The site asks a binder to do two different kinds of chemistry at close quarters. Aromatic residues Y9, F10, Y18 and Y67 offer broad, mostly apolar surface, while D11 and D12 bring negative charge and K55 and K62 positive charge, with H59, H66 and N63 among them. A binder has to cover the rings without burying charges that have no partner. The target is the anaerobic ribonucleoside-triphosphate reductase-activating protein of Clostridium botulinum, an enzyme that switches on the reductase cells use to make DNA building blocks without oxygen.

Target sequence: MSKYMNIAYFDDANANGYSITIFLSGCSHKCEGCHNPSTWSSDNGKDFDNNIKNKIFNHLRKNIKHYDAIVFSGGDPLNEVNIKDVLNFSEMIKNEFKNIKIWIYTGYDLDYVKQNYNSILNYVDYIKCGTYNERLKTNNNIQYGIKLATSNQRIYKKGIDY

Starting binder, 89 residues: VDVDDDYEVVIRLYRDGDRVVALLRLRSPDGRIIYVRAAKRIDNDSERFRAEQVRVREISDNRLRVFVLVFDDDGDPILVTRDVDLDDQ

A model of the two together, with the target as the first chain:
């Protein structure tokens, strides 16, 4: 069972337009300069269960004309403890909401995702790859309207990059 | 209450029948005072509400769209919206 630290409704910082942003717990990456190591433990947070999933769906249904995206972020959504729930929830979103884009922020490289988690790429419209690297900090890495913290990070788009 | 950086807001929330009502007094960056009444139908019997966020978007020269993210007693999110014509202020 995945756990989440927070749900940011009507978020304007993590996708193009407005999103529901899900900050999952659990991360196997070691990031230099990480300011929230509590997201590394898969035991932290609240259960990403049917109650919160239904709450998200109900809110999205009621407000669909104002929302553009669902975002998975936090620790690593593709961590072993999260991947099953992320895949299932992504499928549910795409089945019901044809115009909602799915964004994932992961520390894994795209090649690693293709090799180990290829099925998620059927649903994800934008995937940010690459870990935070303090030594590569920059203000100049802007992709798809999103400012990325370090120069090794890249956003890949479905239909162009995979 | 998280609000766009250059706006100030005073907000009152209450239940009116089957709706939550948000009354806002906005001060824009140029000092203009904007009064907004926005409402959203709700399915439950909550009587207490908390404003989390106010967003203001300019949709044309004299029209704003105001968004209020509200949480009810159960922690459920409610997005209340209103388009405001500045000529009517």
């Amino acid at each position: 069972m995945s756990k989440y630290m927070n749900i940011a409704y009507f978020d304007d910082a993590n996708a193009n337009g407005y999103s529901i942003t899900i900050f999952l717990s659990g991360c196997s990456h070691k990031c230099e300069g990480c300011h929230n190591p509590s997201t590394w433990s898969s035991d932290n947070g609240k259960d990403f269960d049917n109650n919160i999933k239904n709450k998200i769906f109900n809110h999205l249904r009621k407000n669909i004309k104002h929302y553009d995206a669902i975002v998975f972020s936090g620790g690593d959504p593709l961590n072993e403890v999260n991947i099953k729930d992320v895949l299932n929830f992504s499928e549910m979103i795409k089945n019901e909401f044809k115009n909602i884009k799915i964004w994932i922020y992961t520390g894994y490289d795209l090649d690693y995702v293709k090799q180990n988690y290829n099925s998620i790429l059927n649903y994800v419209d934008y995937i940010k790859c690459g870990t935070y690297n303090e030594r590569l900090k920059t203000n100049n890495n802007i992709q798809y309207g999103i400012k990325l913290a370090t120069s090794n990070q890249r956003i890949y788009k479905k239909g162009i990059d995979y | 209450v998280d609000v766009d950086d250059d706006y100030e807001v005073v907000i009152r929330l209450y239940r009116d029948g089957d709706r939550v009502v948000a009354l806002l007094r906005l001060r824009s960056p140029d000092g203009r005072i904007i009064y907004v009444r926005a409402a959203k139908r709700i399915d439950n019997d909550s009587e207490r509400f908390r404003a989390e966020q106010v967003r203001v978007r300019e949709i044309s020269d004299n029209r704003l769209r105001v968004f209020v993210l509200v949480f009810d007693d159960d922690g459920d999110p409610i997005l209340v919206t209103r388009d405001v014509d500045l000529d009517d202020q």

Structures and binding effects alike are computed with a model, and nothing here has been measured. The binder meets the site mainly through strands 4, 5 and 6. Its F67, L69, F71, P77 and L79 cover apolar surface, R55 and R57 pair with target D12, D43 with K62, and D76 with K55. Each candidate below changes the parent sequence, meaning the best design so far.

The first candidate carries Q53→N, in strand 4. It is expected to be a much weaker binder, so the parent sequence stays. The side chain of Q53 hydrogen-bonds to the backbone of target F10; N53 loses that bond and has only marginal contact with F10. Asparagine has the same amide on a shorter chain, so reach is the likely problem.

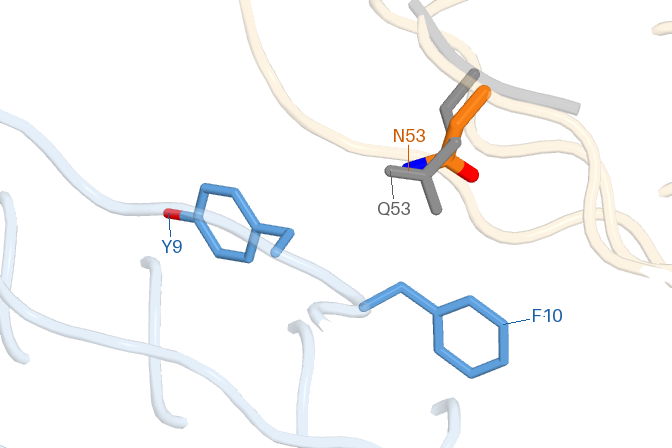
Q53→N beside target residues Y9 and F10, with the old side chain in gray, the new one in orange and the target in blue. These views use one predicted model apiece and draw its polar contacts as dashes; the text follows the consensus of the predictions, so the two can differ.

The next mutation is L79→T, in strand 6. The modelled interface deteriorates severely, and the parent sequence is kept. L79 lies against target F10, N63 and H66. The model does not place the threonine variant with confidence, so its contacts can't be read. Threonine is smaller and more polar, which probably suits this largely apolar contact less well.

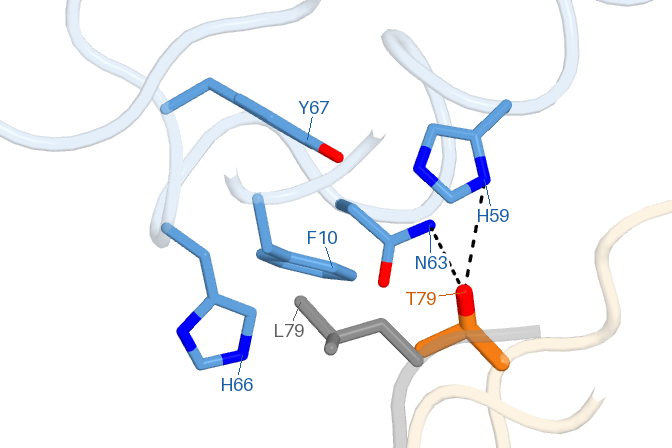
L79→T with target residues F10, H59, N63, H66 and Y67.

Two mutations come together here: R55→Y in strand 4 and P77→L in strand 6. The pair is computed to be highly unfavorable, leaving the parent sequence in place. R55 forms a salt bridge with target D12 and lies over F10; P77 touches Y9 and H59, and its backbone hydrogen-bonds to H59. The variant's placement is uncertain. Tyrosine can't replace arginine's positive charge, but the damage can't be assigned to either mutation from this candidate alone.

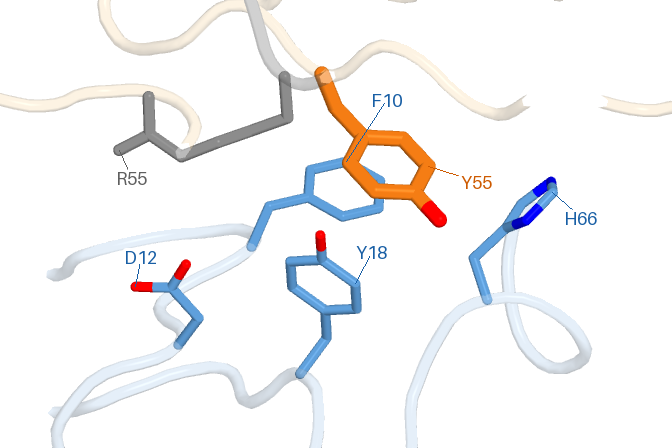
R55→Y with target residues F10, D12, Y18 and H66.

Position 53 returns with Q53→L. It comes out far behind in the prediction, and the parent sequence is unchanged. Leucine is about as long as glutamine but has no polar group, so it cannot make the side-chain hydrogen bond to the F10 backbone. That loss is a reasonable explanation, although the model gives no reliable position for L53.

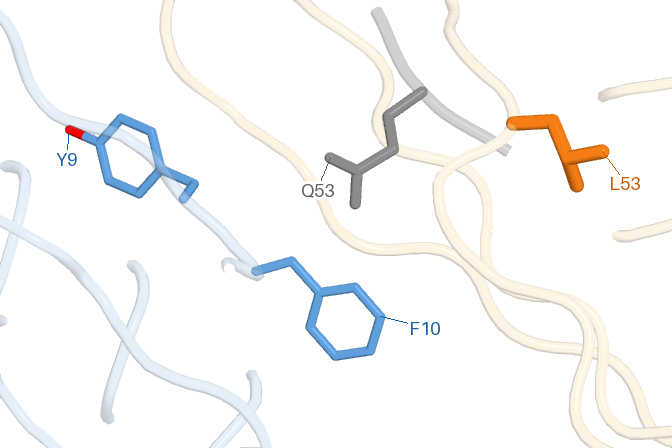
Q53→L, laid onto the earlier design's pose, with target residues Y9 and F10.

P77→I is tried alone, again in strand 6. The mutation is predicted to be severely damaging; P77 remains in the parent sequence. P77 rests against target Y9 and H59 and makes a backbone hydrogen bond to H59, whereas the isoleucine version has no dependable modelled contacts. Isoleucine is apolar too, so lost greasiness is an unlikely cause; proline's compact ring may be what fits.

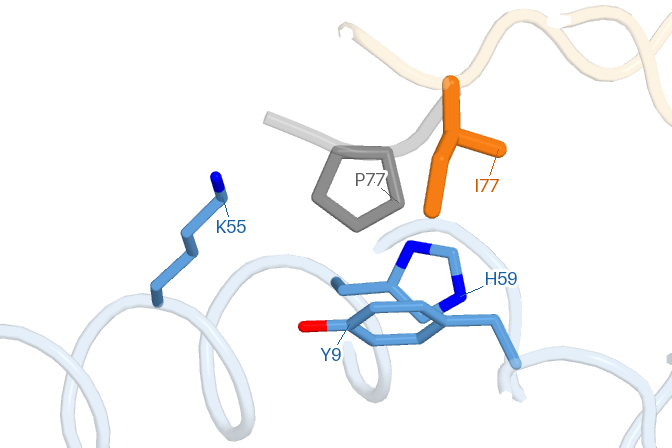
P77→I with target residues Y9, K55 and H59.

This candidate combines F67→R in strand 5 with I78→K in strand 6. It is expected to be a far weaker binder, and neither mutation is carried forward. F67 covers target F10 and H66, while I78 makes only slight contact with H59. The new contacts are too uncertain to interpret. Replacing an aromatic ring with a charged chain is a plausible source of harm, but the two mutations are not separated here.

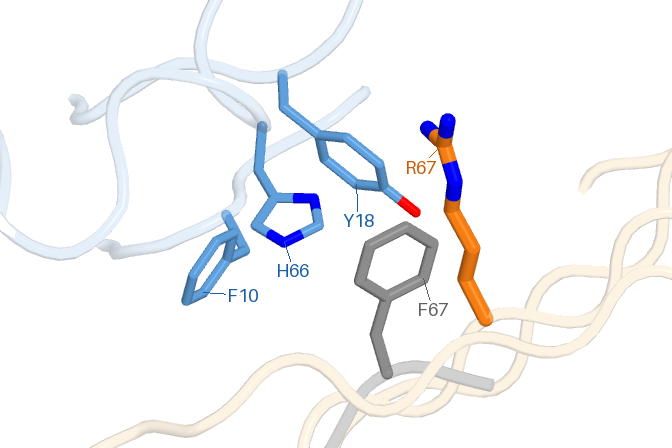
F67→R with target residues F10, Y18 and H66.

R57→G, in a loop, is paired with L69→Y, in strand 5. Together they are computed to be strongly unfavorable, so the parent sequence holds. R57 has a salt bridge with target D12 and both a hydrogen bond and surface contact with Y18; L69 sits against Y9. Glycine has no side chain to make R57's contacts, and tyrosine is bulkier than leucine. Which change matters more is unresolved, as the model does not settle on a pose.

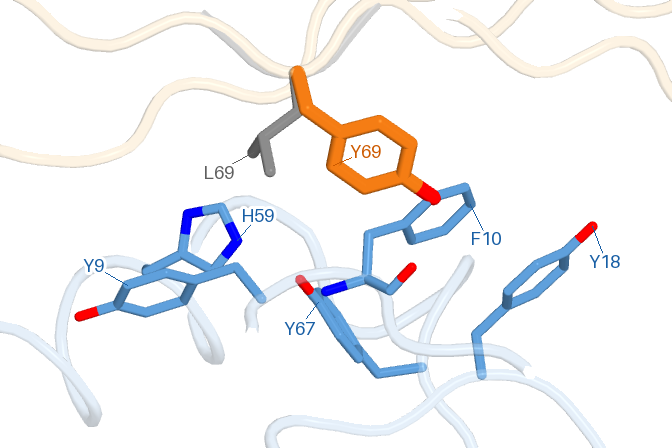
L69→Y, laid onto the earlier design's pose, with target residues Y9, F10, Y18, H59 and Y67.

Another pair joins L69→R in strand 5 to L79→I in strand 6. The modelled interface deteriorates greatly, and both leucines stay. L69 covers target Y9, and L79 covers F10, N63 and H66. Arginine puts a charge where an apolar side chain met a ring, a likely cost. Isoleucine is a subtler change, and its share of the loss is unknown.

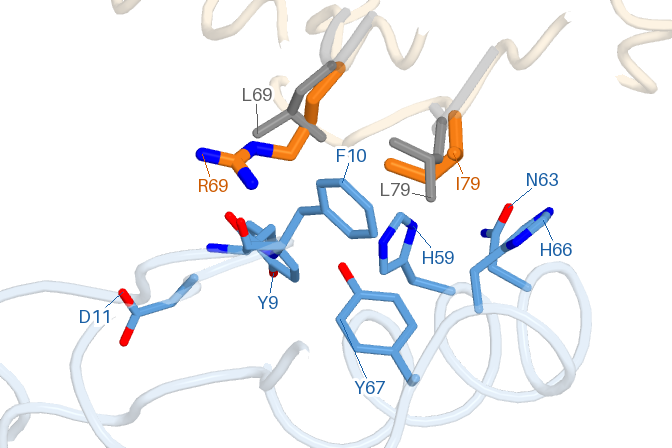
L69→R and L79→I, laid onto the earlier design's pose, with target residues Y9, F10, D11, H59, N63, H66 and Y67.

L79→K tests the same strand 6 position by itself. It falls far behind in the prediction, and L79 is retained. Lysine is long enough to reach the surface formed by target F10, N63 and H66, but it carries a positive charge into a contact that leucine makes without one. That is probably costly, though K79 has no trustworthy modelled position.

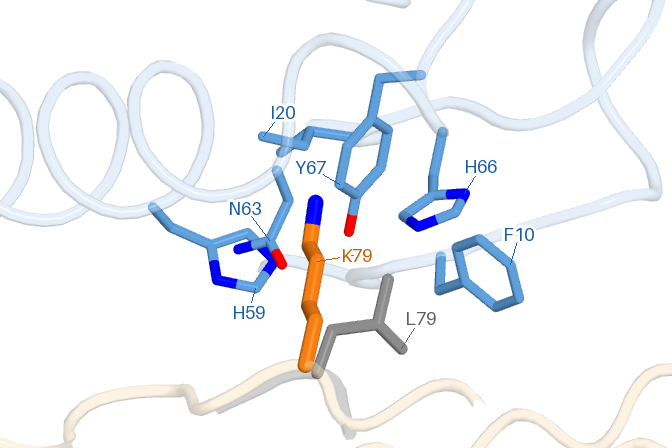
L79→K, laid onto the earlier design's pose, with target residues F10, I20, H59, N63, H66 and Y67.

I78→K now stands alone in strand 6. The candidate is expected to be a weaker binder, by a plain margin, and the parent sequence stays. Both I78 and K78 only graze target H59. Elsewhere, the Q53 side chain trades its bond to the F10 backbone for one to the Y9 backbone, while R55 gains a hydrogen bond to the F10 backbone and contact with Y18. These contacts do not clearly explain the loss. Since I78→K alone costs less than the earlier pair with F67→R, the arginine probably added harm.

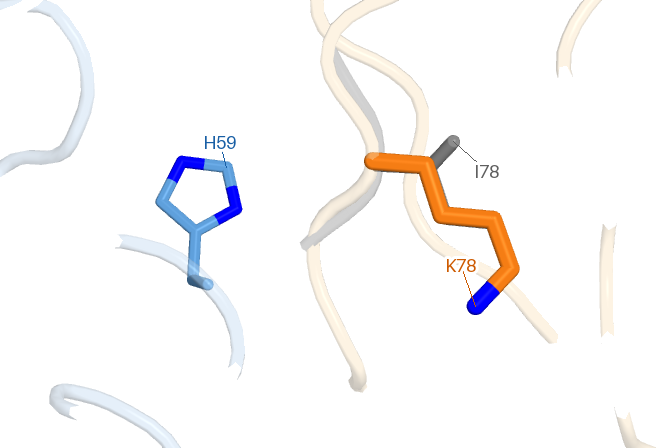
I78→K with target residue H59.

L79→M is a gentler swap at the strand 6 leucine. Even so, it is predicted to be severely damaging, and the parent sequence is unaltered. Methionine is apolar and similar in size, so neither charge nor polarity accounts for this result. The model finds no reliable placement against target F10, N63 and H66, and the cause remains open.

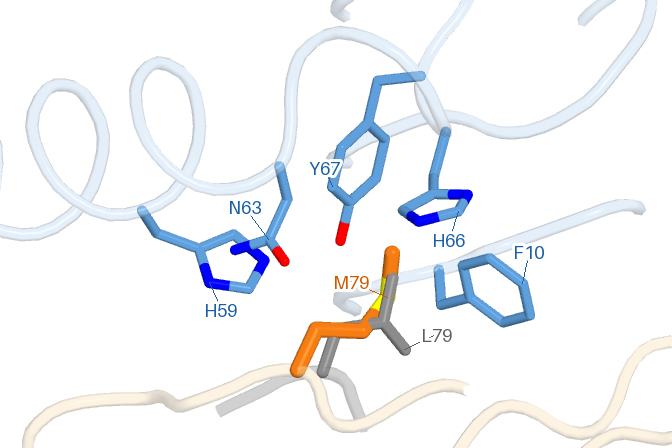
L79→M with target residues F10, H59, N63, H66 and Y67.

T81→V lies farther along strand 6. The mutation is predicted to be advantageous, and V81 enters the parent sequence. Both side chains rest against target H66, and the Q53 side chain also gains a hydrogen bond to the Y9 backbone. Valine is close to threonine in size but lacks its hydroxyl, so a less polar contact with H66 may help.

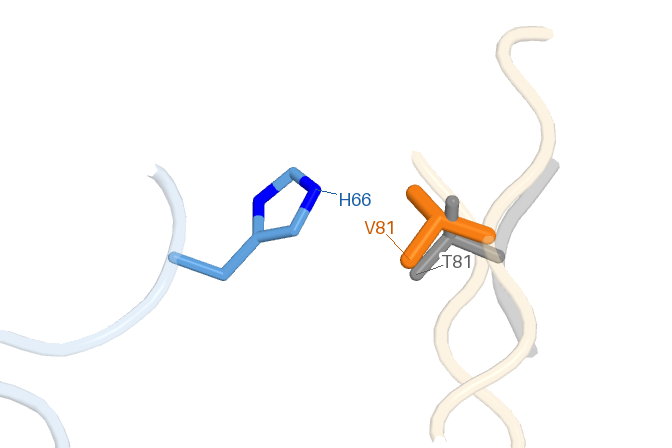
T81→V with target residue H66.

R57→P changes the loop residue on its own. This candidate comes out ahead in the prediction, so P57 joins V81 in the parent sequence. Here R57 had a hydrogen bond to target Y18, but its earlier salt bridge with D12 was already absent. P57 only skims Y18, and Q53 loses its bond to the Y9 backbone. The contacts shrink while the prediction improves, so they don't explain the gain.

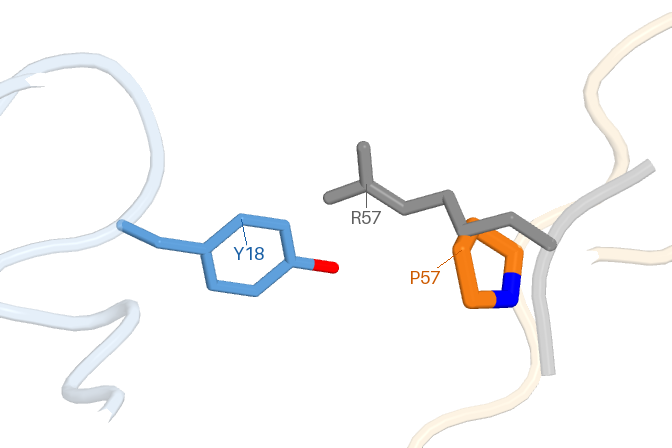
R57→P with target residue Y18.

D76→K reverses a charge in strand 6. It is computed to be highly unfavorable, and D76 is kept. D76 forms a salt bridge with target K55. Lysine would set positive against positive, and that repulsion is the likely reason, even though the variant's pose is not dependable.

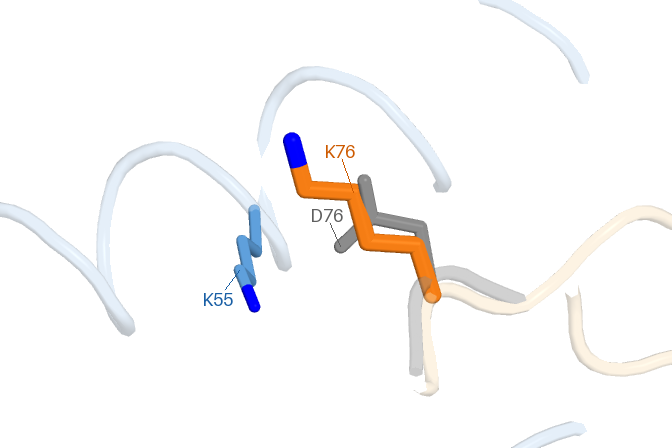
D76→K, laid onto the earlier design's pose, with target residue K55.

Q53→K in strand 4 arrives with I78→V in strand 6. The modelled interface improves, and both mutations are carried forward. The K53 side chain hydrogen-bonds to the backbones of target Y9 and F10, where Q53 reached only F10. V78, like I78, has minimal contact with H59, and R55 gains contact with D12. Lysine's long polar chain may explain part of the gain, but the pair was not split.

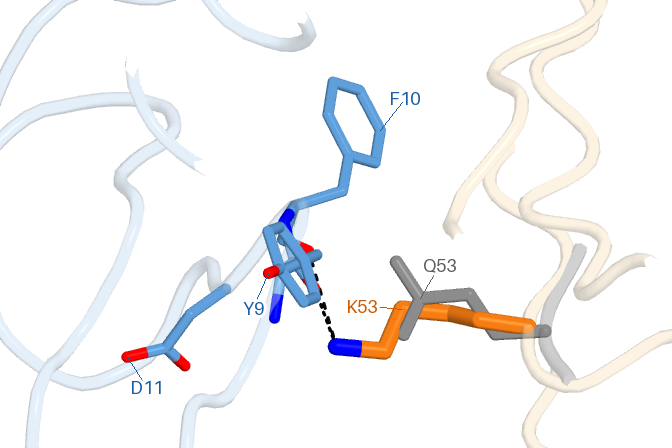
Q53→K with target residues Y9, F10 and D11.

D74→R is another charge reversal, this time in a loop. It is predicted to be tolerated, with essentially no change, so the parent sequence keeps D74. Both side chains have only fringe contact with target K55, which probably leaves the charge little influence.

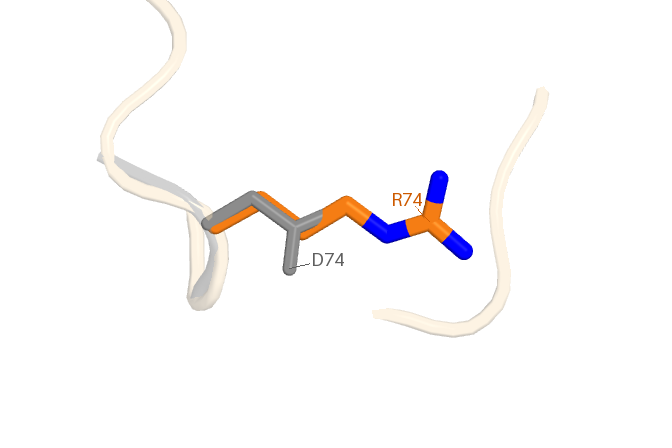
D74→R, with no target residue close enough to be drawn.

F67→I replaces the strand 5 ring with a branched apolar chain. It is expected to be a much weaker binder, and F67 stays. I67 still covers target F10 but loses H66, while L79 picks up Y67. Isoleucine keeps the apolar character, so the missing aromatic surface is the likelier cost.

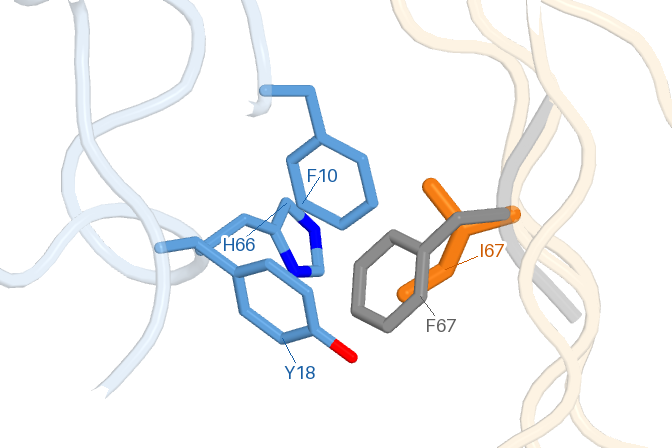
F67→I with target residues F10, Y18 and H66.

The overall best is therefore the parent sequence carrying Q53→K, R57→P, I78→V and T81→V, predicted to bind far more strongly than the starting design.

Final binder: VDVDDDYEVVIRLYRDGDRVVALLRLRSPDGRIIYVRAAKRIDNDSERFRAEKVRVPEISDNRLRVFVLVFDDDGDPVLVVRDVDLDDQ

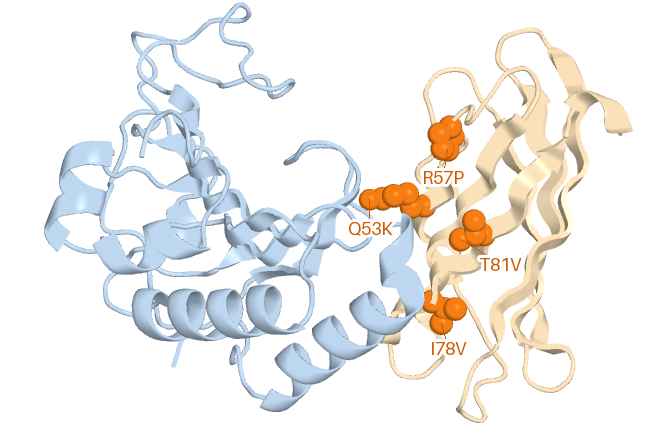
The whole final complex, with the target in pale blue, the binder in pale orange and the side chains that differ from the start as orange spheres.

The predictions favor an apolar core on strands 5 and 6. F67 should stay aromatic to cover target F10 and H66, and L79 should stay leucine, since T, K and M each do badly alone. P77 is also best kept against Y9 and H59. Leucine at 69 suits Y9, though its replacements were tested only in pairs. Valine at 81 is favored against H66. Position 53 wants a long side chain that can hydrogen-bond to the Y9 and F10 backbones: N is too short and L lacks the polar group, while K does well alongside I78→V. Charges need opposite partners, as D76 has in K55; R55 with D12 fits the same logic, but was never tested alone. Position 57 does not need its arginine, and 74 tolerates a reversed charge. At 78, valine is acceptable beside K53, while lysine is best avoided. One loose end is binder D4, which sits near target D12 with the same charge and remains untested.